# Replacing side chains on a minibinder for a GerMN domain protein

The target is a GerMN domain-containing protein from Sphaerisporangium, and the sequence used here may be just one domain of it.

Target sequence: MTTRAAALAAVLATVAACGVDPSDIADAGSAPVISARAASANVYLLSDGRLTSRTVPTASDGAQDVLAALFQVGQRPQREATALGGFRLEQTVLGRYGVERGVRNDPENPVGLRLHVIVYGPGRLPRTALAQITCTARLSEEIWAVKITQTTSKGPLAMGEHTCSEYHDLAAPGVNLPP

The binding site spans several strands and their neighboring loops, with a mix of hydrophobic, polar and charged residues. Facing it is a 75-residue minibinder.

Starting binder: MTKEEVLEKLKEIAKEYKEEGYNVLVIFYENEEGDPGALLLVRKNGEVKKKPLPEEIVKELSKFKDDEDFLESHL

The predicted pose of the binder on its target:
């Protein structure tokens, strides 16, 4: 304990001594202006069992990082509730949305992606949890559908493919959910 | 290969992991360019690892990409 605290504090303080820097702080050569850590995104949490939007910091605006932030917020005390307590985000896979479902791709305008979300946890994901994942992911305009697979200690459970329109009945007053 | 032959190959690949206590999930997908991909997720004791599937198995799975019931079969 003592060794960890002392060493880490000294190193962090040196790095935080801003300003100076020979260009060996190569971050000066990169565009820190796009600093991925400065990204924020909306996620859906629950207020009285209904979806409400909250802006949270994310590592990037990518779907995996946005969903990771959604799950992380659900692991901490906060004003809004979540149905994602006890579940973890394991993996996301981004792919083309079913080509034969009317996705007609001009190669110069490839739209219609499917996000496959793998979630670990005991018990079946409740409908509100599915809504939180689906509607949060669907805030990315390019993600047209969200496929959810739950892994459990007994193996995987298919939880279906969803759009946020399925969950519009869960919108809190004044909240407009994506399709 | 037939769907049954592909499934048996997947069971052979998964067998080693299942005997070591892993739960196994096969994910088939098409990337943003439309190229087929597949991976094996293996889970044990809170750890999850991604393992690539052999390219020939990915090609065989892609022949059945429109058969979601088959692709969602458990191992």

At the outset, the binder's first strand lays Leu25, Ile27 and Tyr29 across a patch that includes target Val93, Ile118 and Pro156. Each variant is built on the current lead, the best design so far, and compared with it. All structures and outcomes here are computed, and none is confirmed by experiment.

## Glu32Tyr and Arg43Phe

Do Glu32Tyr and Arg43Phe give the target a stronger partner than the starting design? Yes, a stronger one is predicted, and it becomes the current lead.

In a binder loop, Glu32 only grazes the target, whereas Tyr32 rests against target Leu113. On the second strand, Arg43 gives up a salt bridge with target Glu90 and contact with Tyr120, and Phe43 settles onto target Thr151, Gly155 and Pro156. Both rings plausibly bury nonpolar surface, but they arrive together and the binder shifts, so neither can take the credit.

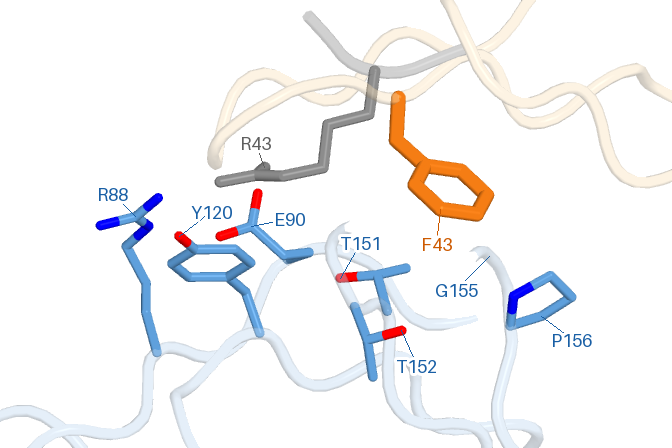
Arg43Phe, with the old side chain in gray, the new one in orange, and target residues including Glu90, Tyr120 and Pro156 in blue. Each close-up shows one of several predicted models, with close polar atoms joined by dashes; some don't hold up in repeat predictions, and the text doesn't count them.

## Phe43Trp

Would Phe43Trp bind better or worse than the current lead? Far worse, by prediction, so Phe43 stays.

Tryptophan meets the same target residues: Thr151, Gly155 and Pro156. The contacts do not explain the drop, though the larger ring may fit less comfortably.

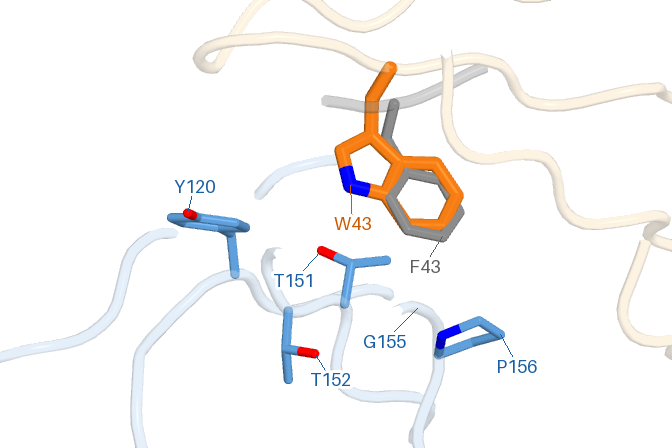
Phe43Trp beside target Tyr120, Thr151, Gly155 and Pro156.

## Gly34Asp

Is Gly34Asp a stronger or a weaker candidate? Much weaker, it seems from the prediction, and it is set aside.

Gly34, on the binder's second strand, brushes target Arg96. Aspartate might look like a partner for that arginine, yet it finds no lasting contact. The binder shifts, Glu30 loses its backbone hydrogen bond with target Arg96, and Tyr32 leaves target Leu113. Perhaps this position cannot accommodate a side chain.

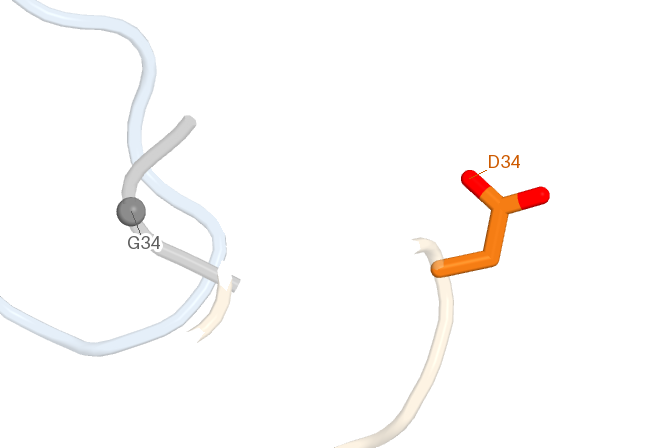
Gly34Asp, with the old binder laid onto the new pose and no target residue close enough to draw.

## Phe43Lys

Would Phe43Lys leave binding unaffected? No, predicted binding drops sharply, and phenylalanine is kept.

The variant cannot be placed reliably on the target, so its contacts are unknown. A flexible, charged chain is probably a poor substitute for a flat ring against target Gly155 and Pro156.

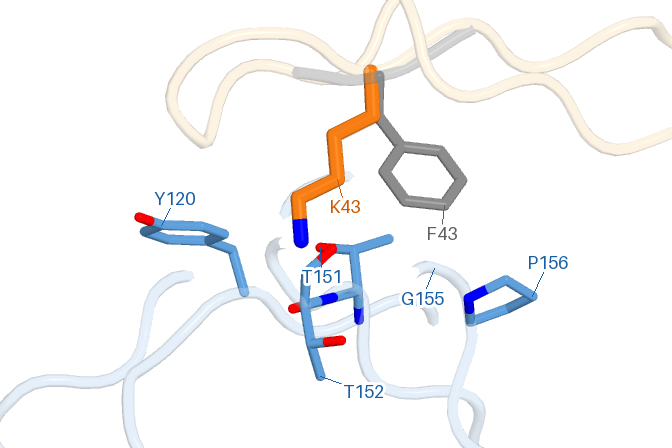
Phe43Lys, laid onto the earlier design's pose, near target Thr151, Gly155 and Pro156.

## Tyr32Ile

Would Tyr32Ile hurt the binder's grip? No, the modelled grip improves, making this variant the current lead.

Isoleucine keeps the loop's contact with target Leu113, and its backbone adds a hydrogen bond to target Asn105. A compact hydrophobic side chain may let the loop sit closer. Elsewhere, binder Leu25 and Ile27 pick up target Thr149 and Ile118, and Asn23 bonds to the backbone of target Ser153, although binder Lys50 and His74 lose contacts.

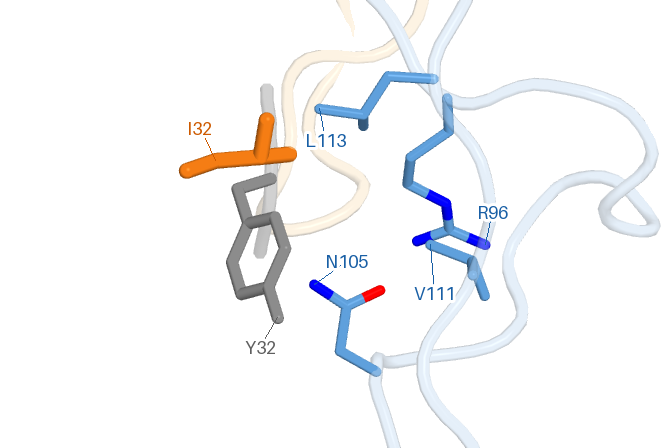
Tyr32Ile among target Arg96, Asn105, Val111 and Leu113.

## Asn31Glu and Glu68Gln

Do Asn31Glu and Glu68Gln make a stronger partner? No, a far weaker one is predicted, and neither is kept.

Position 31, on the binder's first strand, only skims the target before and after. Glu68, on the third helix, forms salt bridges with target Arg114 and Lys147, while neutral glutamine holds no stable contact. The lost charge pairing is a plausible cause, but this variant cannot separate the replacements.

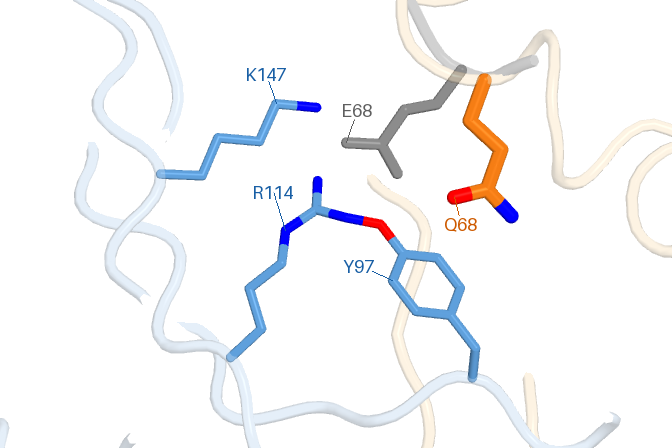
Glu68Gln near target Tyr97, Arg114 and Lys147.

## Phe43Val

Does Phe43Val bind better or worse than the current lead? Much worse in the calculation, so it is dropped.

Valine touches target Tyr120 instead of Thr151, Gly155 and Pro156. The binder moves, and Ile32 loses its bond to target Asn105. Hydrophobicity alone appears insufficient here, as valine lacks the ring's reach and flat face.

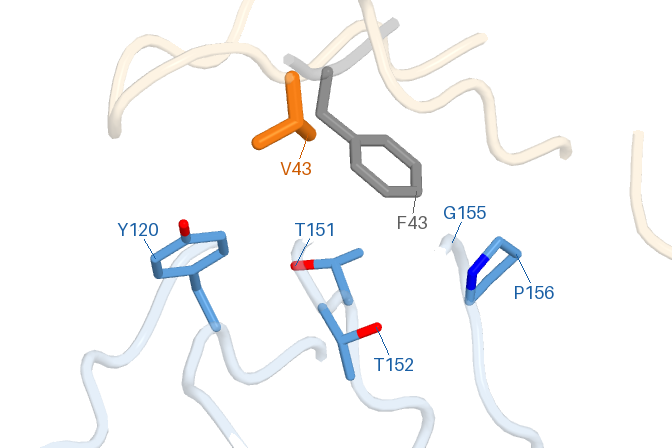
Phe43Val with target Tyr120, Thr151, Gly155 and Pro156.

## Gly46Leu

Would Gly46Leu be a stronger or a weaker candidate? Far weaker, the prediction suggests, so glycine remains.

The backbone of this binder loop residue hydrogen-bonds to target Arg88. Leucine trades that bond for contact with target Tyr120, while binder Leu25 and Ile27 lose some of their packing. Glycine can adopt backbone angles that strain other residues, and this loop may depend on that.

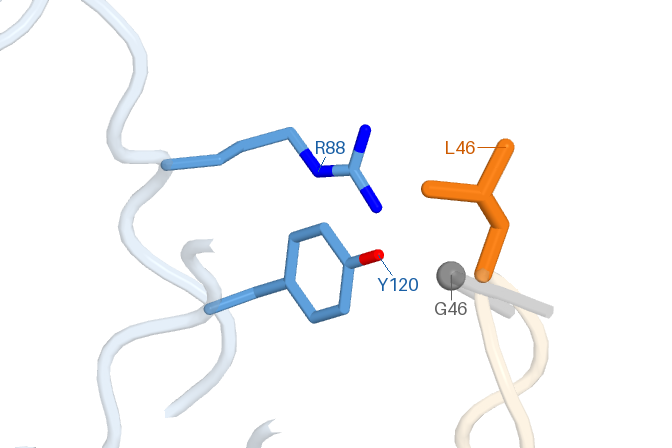
Gly46Leu beside target Arg88 and Tyr120.

## Phe64Gln

Is it true that Phe64Gln leaves binding unaffected? Yes, predicted binding is essentially unchanged, and the current lead stands.

On the binder's second helix, either side chain makes only glancing contact with target Arg101. There seems to be little interface here to gain or lose.

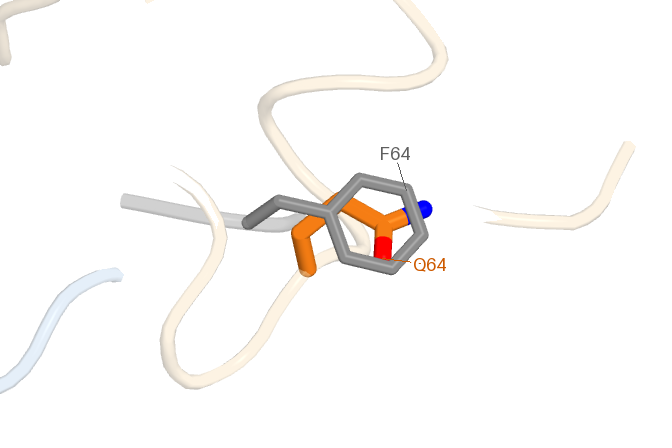
Phe64Gln, with the old binder laid onto the new pose and no target residue within drawing range.

## Glu30Arg and Val48Ile

Would Glu30Arg and Val48Ile loosen the grip? No, binding is expected to hold steady, though the pair is not adopted.

On the binder's first strand, arginine forfeits glutamate's salt bridge with target Arg96 and its contacts with Arg101 and Gly102, but keeps the backbone hydrogen bond with Arg96. On the third strand, Ile48 lies against target Glu90 just as valine does. The backbone may matter more than the side chain at position 30, unless the replacements offset each other.

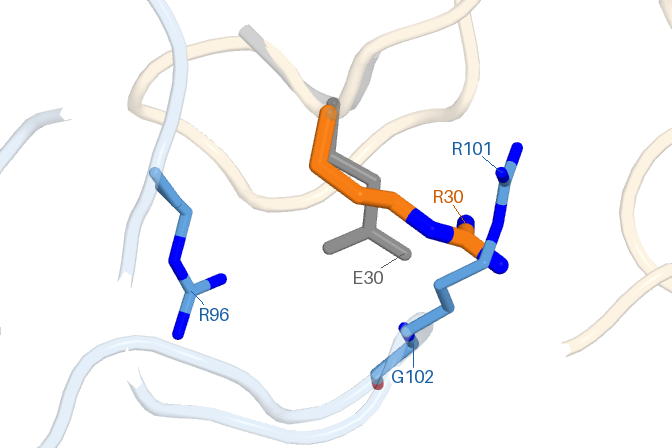
Glu30Arg near target Arg96, Arg101 and Gly102.

## Leu39Lys

Does Leu39Lys offer the target a stronger partner? No, the computed partner is much weaker, and leucine stays.

Leu39, on the binder's second strand, leans on target Gln91, whereas lysine makes no persistent contact. The binder shifts, losing Ile27's contact with target His116 and Glu30's backbone bond with target Arg96. A charge probably disrupts the nonpolar packing here.

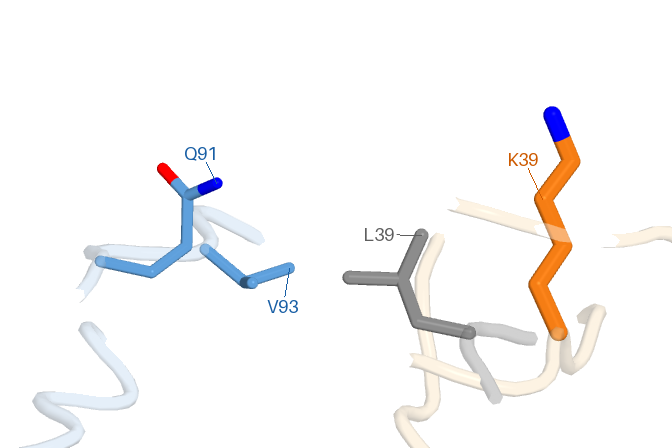
Leu39Lys beside target Gln91 and Val93.

## Gly34Tyr

Would Gly34Tyr bind better or worse? Far worse, according to the prediction, so it is discarded.

Tyrosine presses against target Arg96, which glycine hardly reaches, while binder Glu30 loses its bond to target Gly102. As with aspartate, the cost may come from giving up glycine's small size or flexibility.

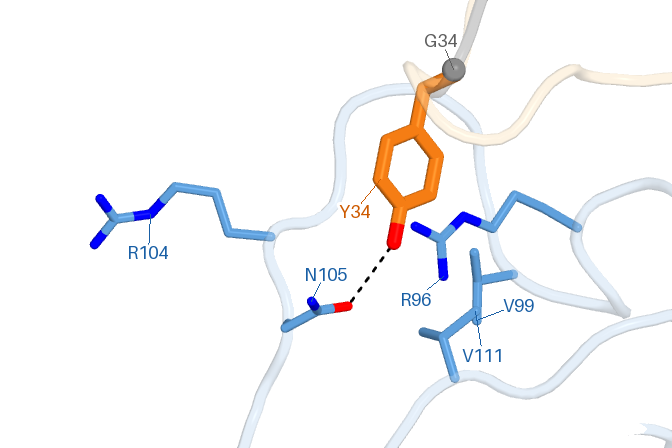
Gly34Tyr among target residues including Arg96, Val99 and Asn105.

## Leu71Ile

Is Leu71Ile a stronger or a weaker candidate? Stronger, it seems from the modelling, and it becomes the current lead.

Neither side chain at this position on the binder's third helix stays in touch with the target. Binder Tyr29 does gain contact with target Gly95. A subtle repacking within the binder could be responsible, but direct contacts offer no explanation.

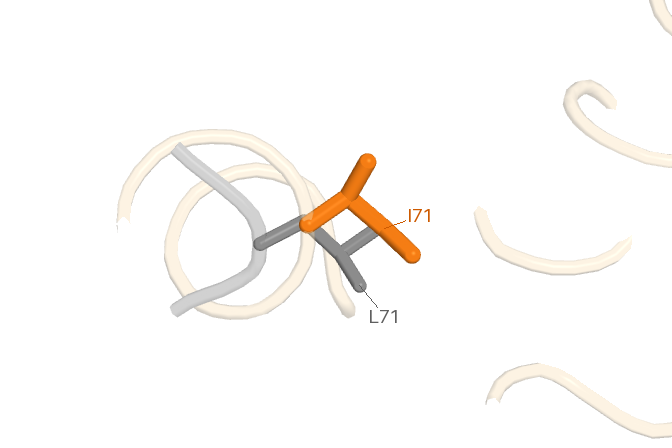
Leu71Ile, with no target residue near enough to show.

## Gly34Trp

Would binding be unaffected by Gly34Trp? No, it is predicted to fall steeply, and Gly34 is retained.

Where glycine just brushes target Arg96, tryptophan covers both Arg96 and Leu113. However, binder Glu30 switches its backbone pairing from target Arg96 to Leu94, and Tyr29 leaves target Gly95. The added bulk seems to disturb how the strands meet.

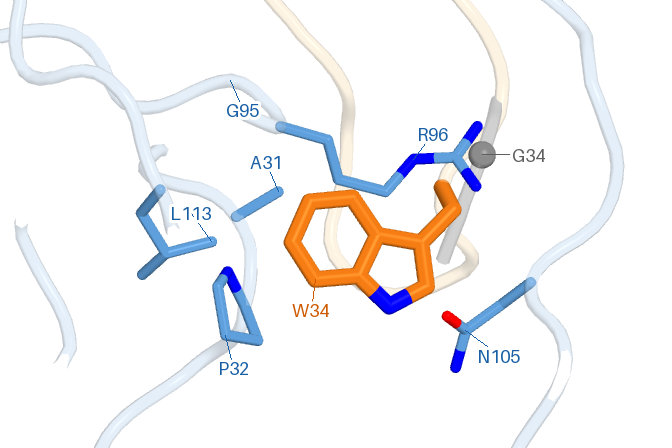
Gly34Trp with target residues including Gly95, Arg96, Asn105 and Leu113.

## Glu68His

Would Glu68His hurt the binder's grip? Yes, it weakens predicted binding, so glutamate stays.

Histidine loses the salt bridges with target Arg114 and Lys147 and forms nothing lasting in their place. Binder Glu30, Ile32 and Lys63 also lose hydrogen bonds. Made on its own, this replacement supports the idea that the basic patch favors a negative charge.

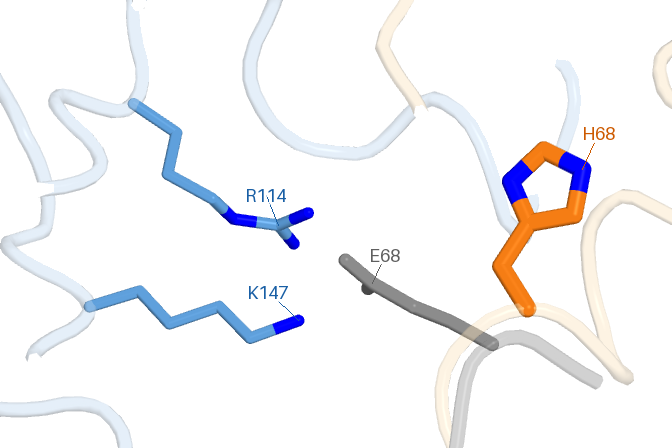
Glu68His beside target Arg114 and Lys147.

## Glu33Asp and Ser62Glu

Do Glu33Asp and Ser62Glu produce a stronger partner? No, a far weaker one is computed, and neither is carried forward.

Binder Glu33, in a loop, grazes target Asn105, and Ser62, on the second helix, grazes target Arg101. Neither replacement keeps a steady contact, and binder Tyr29, Glu30 and Ile32 lose their links to target Gly95, Gly102 and Asn105. Either change could be responsible.

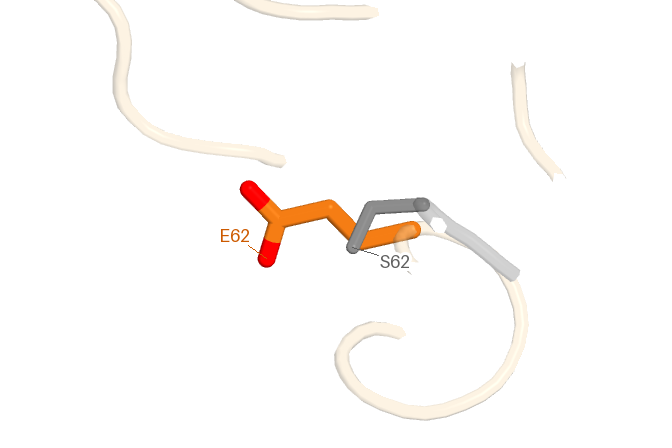
Ser62Glu, with no target residue close enough to appear.

## What the target wants from a binder

The best design carries Glu32Ile, Arg43Phe and Leu71Ile. It is predicted to bind far better than the start, with a confidently modelled interface.

Final binder: MTKEEVLEKLKEIAKEYKEEGYNVLVIFYENIEGDPGALLLVFKNGEVKKKPLPEEIVKELSKFKDDEDFIESHL

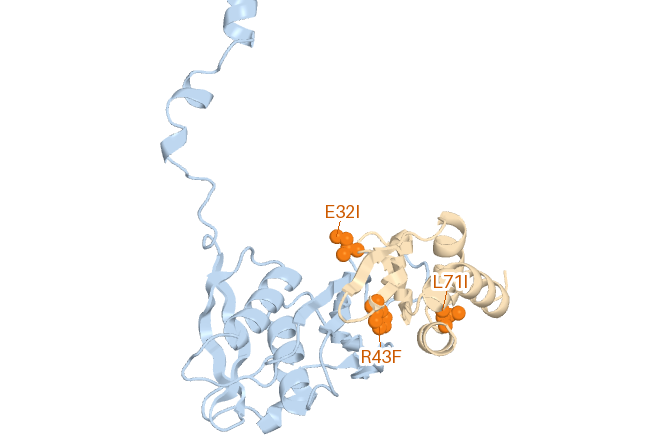
The final complex, with the target in pale blue, the binder in pale orange, and side chains that differ from the start as orange spheres.

The predictions favor a hydrophobic strand face, with binder Leu25, Ile27, Tyr29 and Leu41 covering the area around target Val93, Ile118 and Pro156, alongside a backbone hydrogen bond from position 30 to target Arg96. Around that face, they favor phenylalanine at binder position 43 against target Gly155 and Pro156, a compact hydrophobic residue at 32 against target Leu113, and an acidic residue at 68 facing target Arg114 and Lys147. Isoleucine is preferred to leucine at 71, apparently for indirect reasons.

They argue against replacing binder Gly34 or Gly46, putting lysine in place of Leu39, or exchanging Phe43 for something larger, smaller or positively charged. At both glycines, bulky replacements make new contacts and still lower predicted binding, so any added contact must be weighed against what it displaces.